# Mutating an antibody Fv against Hfq

The target is the bacterial RNA-binding protein Hfq: MAEKFNLQDRFLNLLRVNRIEVKIYLEGGFQTKGMVKSFDNFTVLLEDGQEQTLVYKHAIKMMVPQKYVKLTNTSGKKED

The starting Fv, with heavy (H:) and light (L:) chains each numbered sequentially: VH: QVQLQESGPGLVKPSETLSLTCTVSGFSVSGQDWHWVRQAPGKGLEWLGVIYYNRRTTYNTPFTSRLTISVDTSKNQFSLKLSSVTAADTAVYYCARELGWYFDHWGQGTLVTVSS VL: EIVLTQSPDFQSVTPKEKVTITCRASQSVNYNLHWYQQKPDQSPKLLIKHISTLQSGIPSRFSGSGSGTDFTLTINSLEAEDAATYYCQQYDNDIITFGQGTKLEIK

Folding the sequences together gives this model.
Amino acid sequence: MAEKFNLQDRFLNLLRVNRIEVKIYLEGGFQTKGMVKSFDNFTVLLEDGQEQTLVYKHAIKMMVPQKYVKLTNTSGKKED
Amino acid sequence: QVQLQESGPGLVKPSETLSLTCTVSGFSVSGQDWHWVRQAPGKGLEWLGVIYYNRRTTYNTPFTSRLTISVDTSKNQFSLKLSSVTAADTAVYYCARELGWYFDHWGQGTLVTVSS
Amino acid sequence: EIVLTQSPDFQSVTPKEKVTITCRASQSVNYNLHWYQQKPDQSPKLLIKHISTLQSGIPSRFSGSGSGTDFTLTINSLEAEDAATYYCQQYDNDIITFGQGTKLEIK
């Protein structure tokens, strides 16, 4: 089967693996911030110090990383 | 349209506490990170600190013992208190909104003079 | 603390010329390096965010570049209204710092 390409999930995974802090902006202009700890099809778990926030993906308007996220993975070329 | 306006006394005596308020209009103060920046006459910009969306704070190192930043959601404001001021604290004080790790809106600034 | 050192401190410039301002960081800055313009008696205004991204409403004669420790603001074909002080700013860690400023003055 064609592998699911999901830019959001790829971005989230790169944030998680590289431990890049992210600001997430929600409907109404509210934000939250943290390290991406985990995510599934519907939610993102953020940690900010000892605080945790479960963010629903459908409420996300944008994500702004503190460090640049390279989307350089090309099928068949990248090692783990 | 987001607007920020600093207010407070323009003159503060040495050893007293400088107290300023930033009134936010066109946007909720809740759920955002808010900063204070100052500029001594003829000098560059100096970051003072931030209050985060979750009400934690980070203060620039020289100010950790004297600076308090707080939010009043009922008035849609955030505030600065700087204790034990000296003439070196004479500056224009700006409030600023952060979006995406940069400051996209600044107040007009208010001059505070520390003098006997 | 990441110290930002701008060069030059001051420059007298002629309209229509290309102007280059540098910002050197004491440590590598990855992404959150921004530029502000401050005209006399005004608050700062964001020009460029994230090294090279123009803020909405800023003329295209402004551009930013750089990486690591060396960053540049460029004004192609200077206009009289560009006489101002320019600051770089970093937010690569929890303590924000600004450069000391570069004042541009029209000859």

All structures and mutation effects here come from computation, not from experiment.

## Round 1

With H:Tyr52→Thr, is predicted binding to Hfq tightened or loosened?

Result: Seemingly neither. This CDR-H2 tyrosine only grazes target Lys33, and threonine makes no lasting contact, so there is probably little to lose. The starting design is kept.

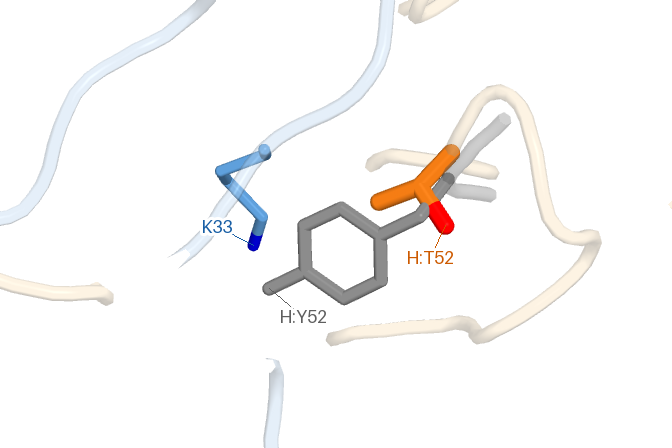
H:Tyr52→Thr beside target Lys33, with the old side chain gray, the new one orange and the target blue. Here and below, any dashes link polar atoms that lie close in one sampled model; some don't hold up in repeat predictions, and the text doesn't count them.

## Round 2

Compared with the best design so far, does H:Trp101→Asp improve predicted binding?

Result: No, it declines sharply. In CDR-H3, the tryptophan lies against target Glu21, Lys23, Val64, Pro65 and Gln66 and hydrogen-bonds to the Val64 backbone. The aspartate variant has no reliable pose, plausibly because a small, charged group cannot cover the same surface as a broad ring. Tryptophan stays.

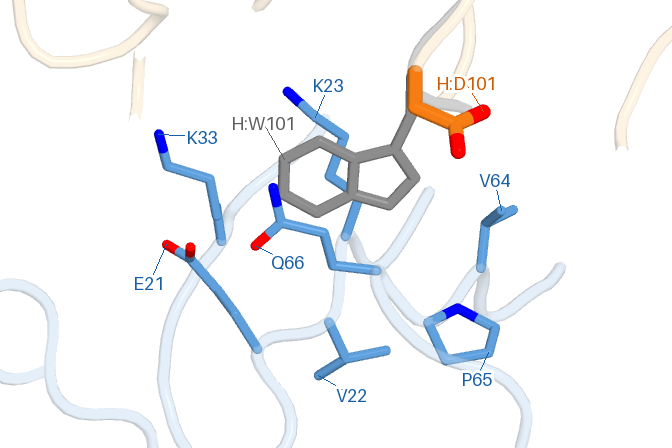
H:Trp101→Asp laid onto the earlier pose, near target Glu21, Lys23 and Val64 to Gln66.

## Round 3

Would H:Tyr53→Ala hurt the binder's grip on the target?

Result: No, predicted binding holds steady. The CDR-H2 tyrosine covers target Gln31, Thr32 and Lys33 and hydrogen-bonds to Asp48 and the Lys33 backbone, whereas alanine just brushes Gln31. Elsewhere, H:Asp33 loses its bond to target Gln31 and H:Trp101 gains contact with target Val22. The ring seems dispensable despite its contacts, but with no gain the mutation is set aside.

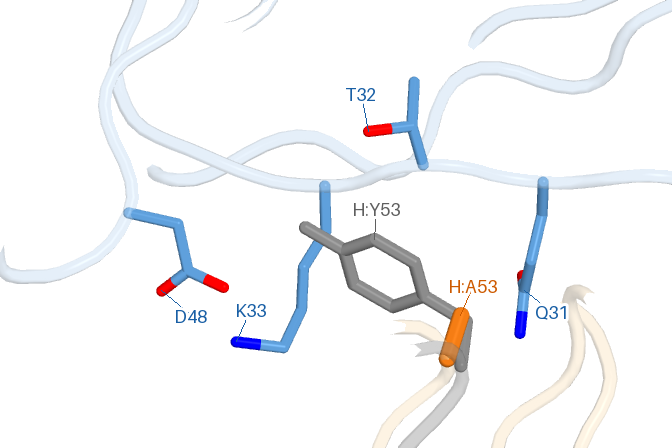
H:Tyr53→Ala with target Gln31, Thr32, Lys33 and Asp48.

## Round 4

In the model, does H:Asn54→Leu tighten or loosen the complex?

Result: It loosens the modelled complex. This CDR-H2 asparagine hydrogen-bonds to target Asp48 and Glu51. The variant cannot be placed with confidence, but a hydrocarbon side chain cannot make those bonds and probably suits the acidic patch poorly. Asparagine stays.

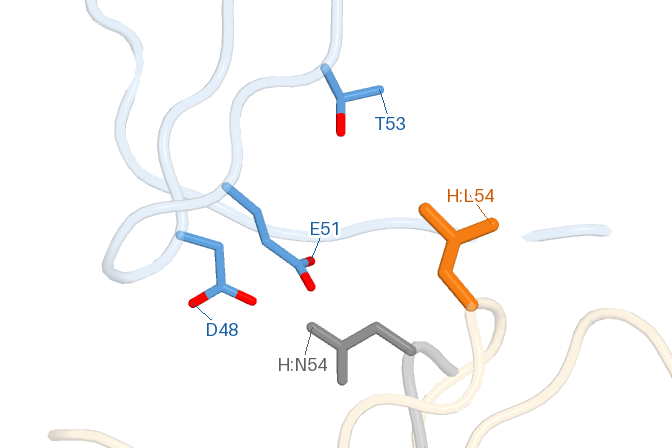
H:Asn54→Leu with target Asp48, Glu51 and Thr53.

## Round 5

With H:Trp101→Gln, is predicted binding tightened or loosened?

Result: Greatly loosened, by the look of it. No trustworthy pose emerges. Glutamine can donate a hydrogen bond, as tryptophan does to target Val64, so the likelier loss is the ring's wide packing surface. The mutation is dropped.

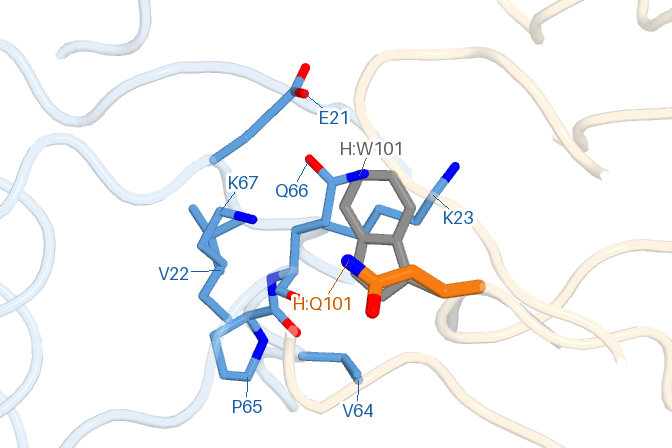
H:Trp101→Gln laid onto the earlier pose, near target Glu21 to Lys23 and Val64 to Lys67.

## Round 6

Does H:Ser28→Gly improve on the best design so far?

Result: No, predicted binding is on a par. Neither residue at this CDR-H1 position keeps in touch with Hfq, which may be why the swap matters little. Serine is retained.

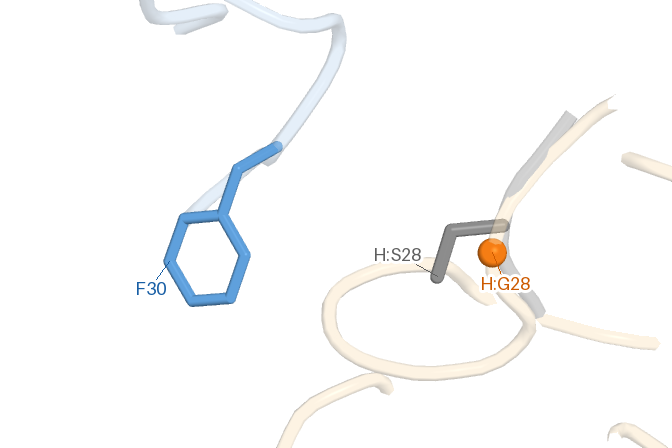
H:Ser28→Gly with target Phe30.

## Round 7

Would H:Gly100→Asp hurt the binder's grip?

Result: Yes, it is predicted to weaken binding severely. The backbone of this CDR-H3 glycine hydrogen-bonds to target Tyr25. The variant yields no dependable pose, so the cause is uncertain, but aspartate may crowd the site or bury a charge near target Val64. It is not adopted.

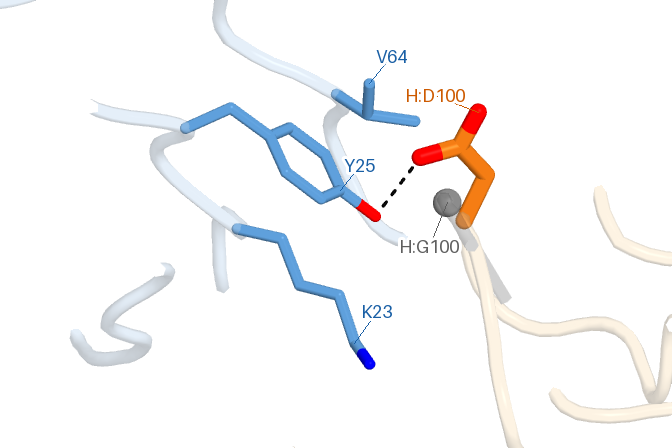
H:Gly100→Asp with target Lys23, Tyr25 and Val64.

## Round 8

In the model, does H:Leu99→Phe tighten or loosen the complex?

Result: It tightens the modelled complex. Leucine at this CDR-H3 position rests on target Tyr25. Phenylalanine keeps that contact and also reaches target Met62. Aromatic rings pack well against both tyrosine and methionine, which likely explains the gain. The mutation is carried forward.

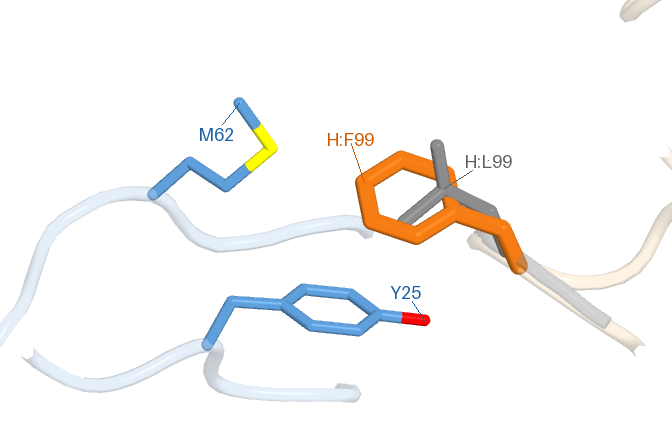
H:Leu99→Phe with target Tyr25 and Met62.

## Round 9

With H:Trp101→Ser, is predicted binding tightened or loosened?

Result: Much loosened, it appears. In the design carrying H:Phe99, the tryptophan also touches target Val22 and Lys33 and bonds to the backbones of both Val64 and Pro65. Serine gives no reliable pose and is presumably far too small to fill this space. Tryptophan stays.

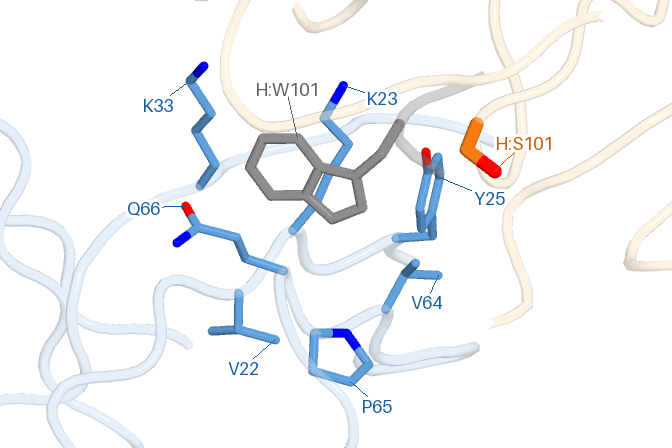
H:Trp101→Ser with target Val22, Lys23, Lys33 and Val64 to Gln66.

## Round 10

Compared with the best design so far, does H:Asp33→Tyr improve predicted binding?

Result: No, it declines. The CDR-H1 aspartate forms a salt bridge with target Lys23 and a hydrogen bond with Gln31. Tyrosine instead lies along target Gln31 to Lys33 and bonds to the Lys33 backbone, while H:Tyr53 loses its hold on target Thr32 and Lys33.

New contacts appear, from H:Phe27 to target Gly29 and from H:Gln32 and H:Glu98 to target Gln31. Even so, the mutation seems to trade a charge pair largely for contacts that another residue already supplied. Aspartate stays.

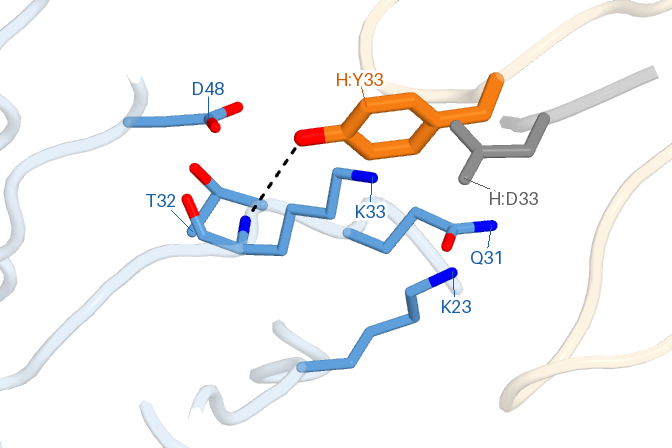
H:Asp33→Tyr with target Lys23, Gln31 to Lys33 and Asp48.

## Round 11

Would L:Tyr31→Val hurt the binder's grip?

Result: Yes, it weakens predicted binding. Both residues at this CDR-L1 position sit against target Lys67 and Tyr68, so the partners alone do not explain the drop. The smaller valine may cover them less fully. Tyrosine is retained.

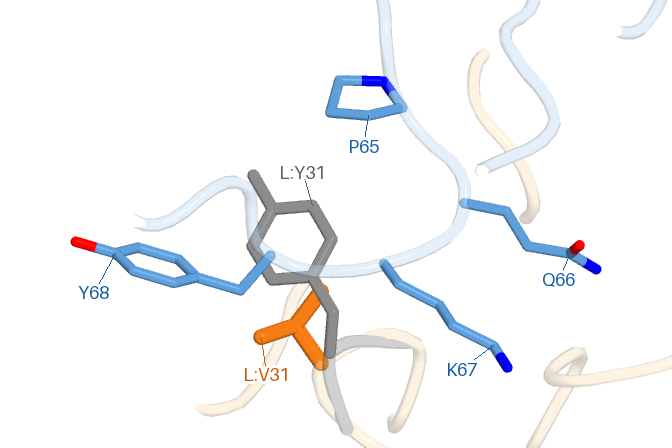
L:Tyr31→Val with target Pro65 to Tyr68.

## Round 12

In the model, does H:Gly100→Ala tighten or loosen the complex?

Result: It tightens the modelled complex. Alanine preserves the backbone bond to target Tyr25 and adds contact with Val64. L:Tyr31 also gains a bond to the target's Pro65 backbone and contact with Gln66. Taken with round 7, this suggests room for a small nonpolar group but not a larger, charged one. H:Ala100 joins H:Phe99 in the best design so far.

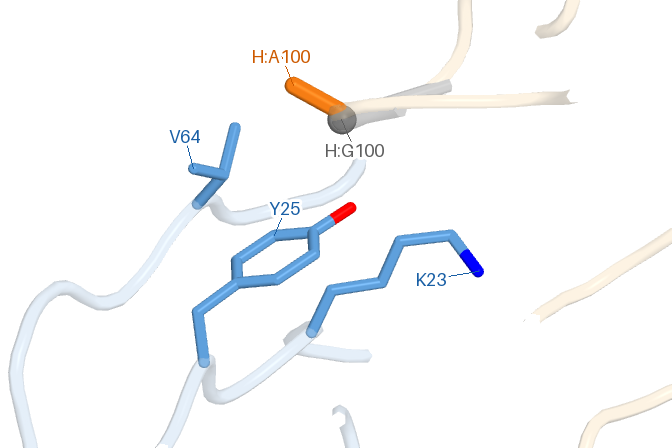
H:Gly100→Ala with target Lys23, Tyr25 and Val64.

## Round 13

With L:Tyr31→Trp, is predicted binding tightened or loosened?

Result: Seemingly neither. Tyrosine bonds to the target's Pro65 backbone and lies along Gln66 to Tyr68. Tryptophan lacks that bond and rests on target Pro65 and Tyr68. Since valine fares worse, a large aromatic face may matter more than the hydroxyl. Tyrosine stays.

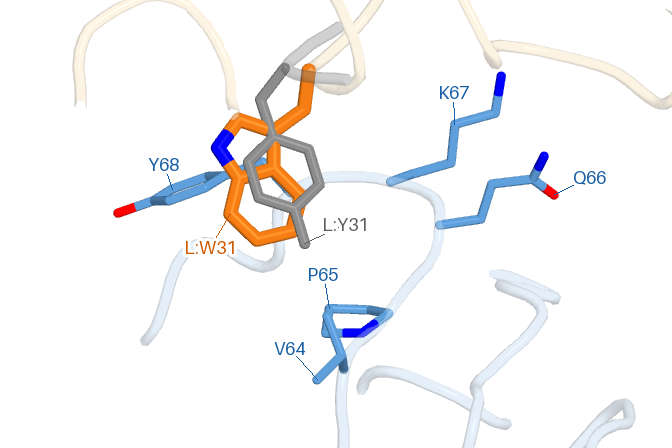
L:Tyr31→Trp with target Val64 to Tyr68.

## Round 14

Does H:Tyr53→Val improve on the best design so far?

Result: No, predicted binding is about equal. Valine touches only target Gln31, giving up the tyrosine's other packing and its hydrogen bonds. H:Phe27 gains contact with target Gly29, while H:Arg56 loses a bond to the target's Asp48 backbone and sits near the like-charged Lys33. As with alanine, the ring appears to add little overall. The mutation is not kept.

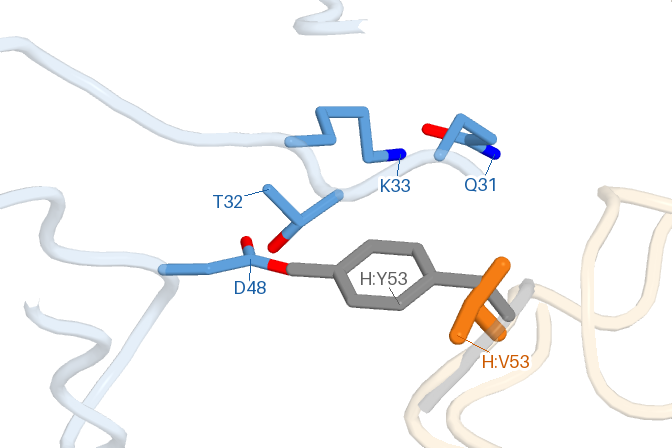
H:Tyr53→Val with target Gln31, Thr32, Lys33 and Asp48.

## Round 15

Would L:Asn30→Ser hurt the binder's grip?

Result: No, it is predicted to improve it. Both residues at this CDR-L1 position touch target Lys67 and bond to the Tyr68 backbone, so their own contacts do not explain the gain. Neighbouring L:Tyr31 now also presses against target Pro65, hinting that the shorter serine lets the loop settle closer. The mutation is carried forward.

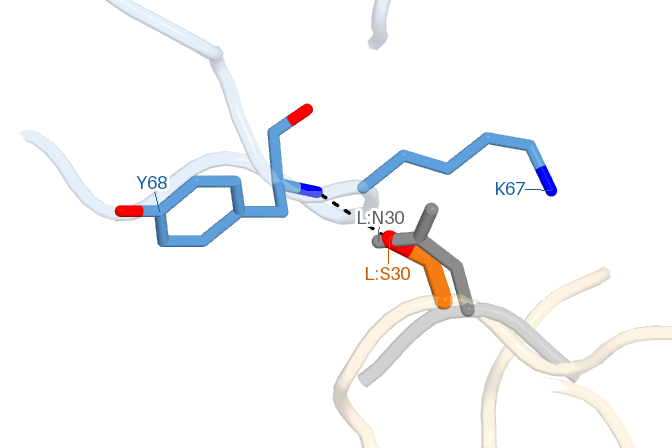
L:Asn30→Ser with target Lys67 and Tyr68.

## Round 16

In the model, does H:Trp101→Gln tighten or loosen the complex now that H:Phe99, H:Ala100 and L:Ser30 are present?

Result: It greatly loosens the modelled complex. Glutamine keeps the bonds to the target's Val64 and Pro65 backbones, touches Lys23 and Gln66, and adds a bond to Gln66. However, packing against target Glu21, Lys33, Val64 and Pro65 disappears, as do the bonds from H:Tyr53 to target Asp48 and from L:Asn93 to target Gln66. Hydrogen bonds apparently cannot replace the ring's surface. Tryptophan stays.

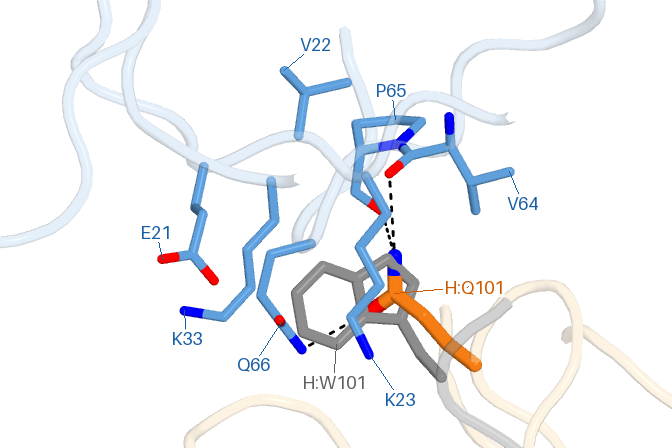
H:Trp101→Gln with target Glu21 to Lys23, Lys33 and Val64 to Gln66.

## The final design

The best design overall combines H:Leu99→Phe, H:Gly100→Ala and L:Asn30→Ser. It is predicted to bind far better than the starting design, and its interface is modelled with confidence.

Final sequence: VH: QVQLQESGPGLVKPSETLSLTCTVSGFSVSGQDWHWVRQAPGKGLEWLGVIYYNRRTTYNTPFTSRLTISVDTSKNQFSLKLSSVTAADTAVYYCAREFAWYFDHWGQGTLVTVSS VL: EIVLTQSPDFQSVTPKEKVTITCRASQSVSYNLHWYQQKPDQSPKLLIKHISTLQSGIPSRFSGSGSGTDFTLTINSLEAEDAATYYCQQYDNDIITFGQGTKLEIK

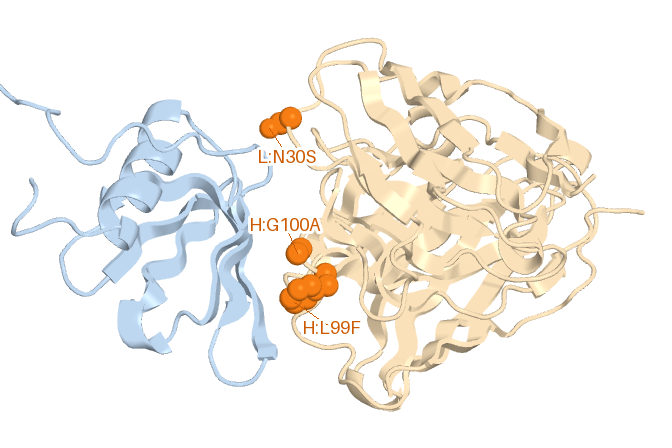
The final complex, with Hfq pale blue, the binder pale orange and the side chains that differ from the start as orange spheres.

## What Hfq wants from a binder

The predictions favor an interface built around nonpolar packing by CDR-H3. This means tryptophan at H:101 against target Lys23 and Val64 to Gln66, an aromatic ring at H:99 spanning target Tyr25 and Met62, and a small alanine at H:100 against target Val64. Along the target's Pro65 to Tyr68 stretch, they favor a large aromatic residue at L:31 and serine over asparagine at L:30.

Charged target residues appear to need polar partners, with H:Asp33 facing target Lys23 and H:Asn54 facing target Asp48 and Glu51. Positions H:28, H:52 and H:53 tolerate the smaller residues tried, even though H:Tyr53 looks heavily engaged.

The predictions argue against smaller polar residues at H:101, aspartate at H:100, valine at L:31, and exchanging the polar partners at H:33 and H:54 for more hydrophobic side chains.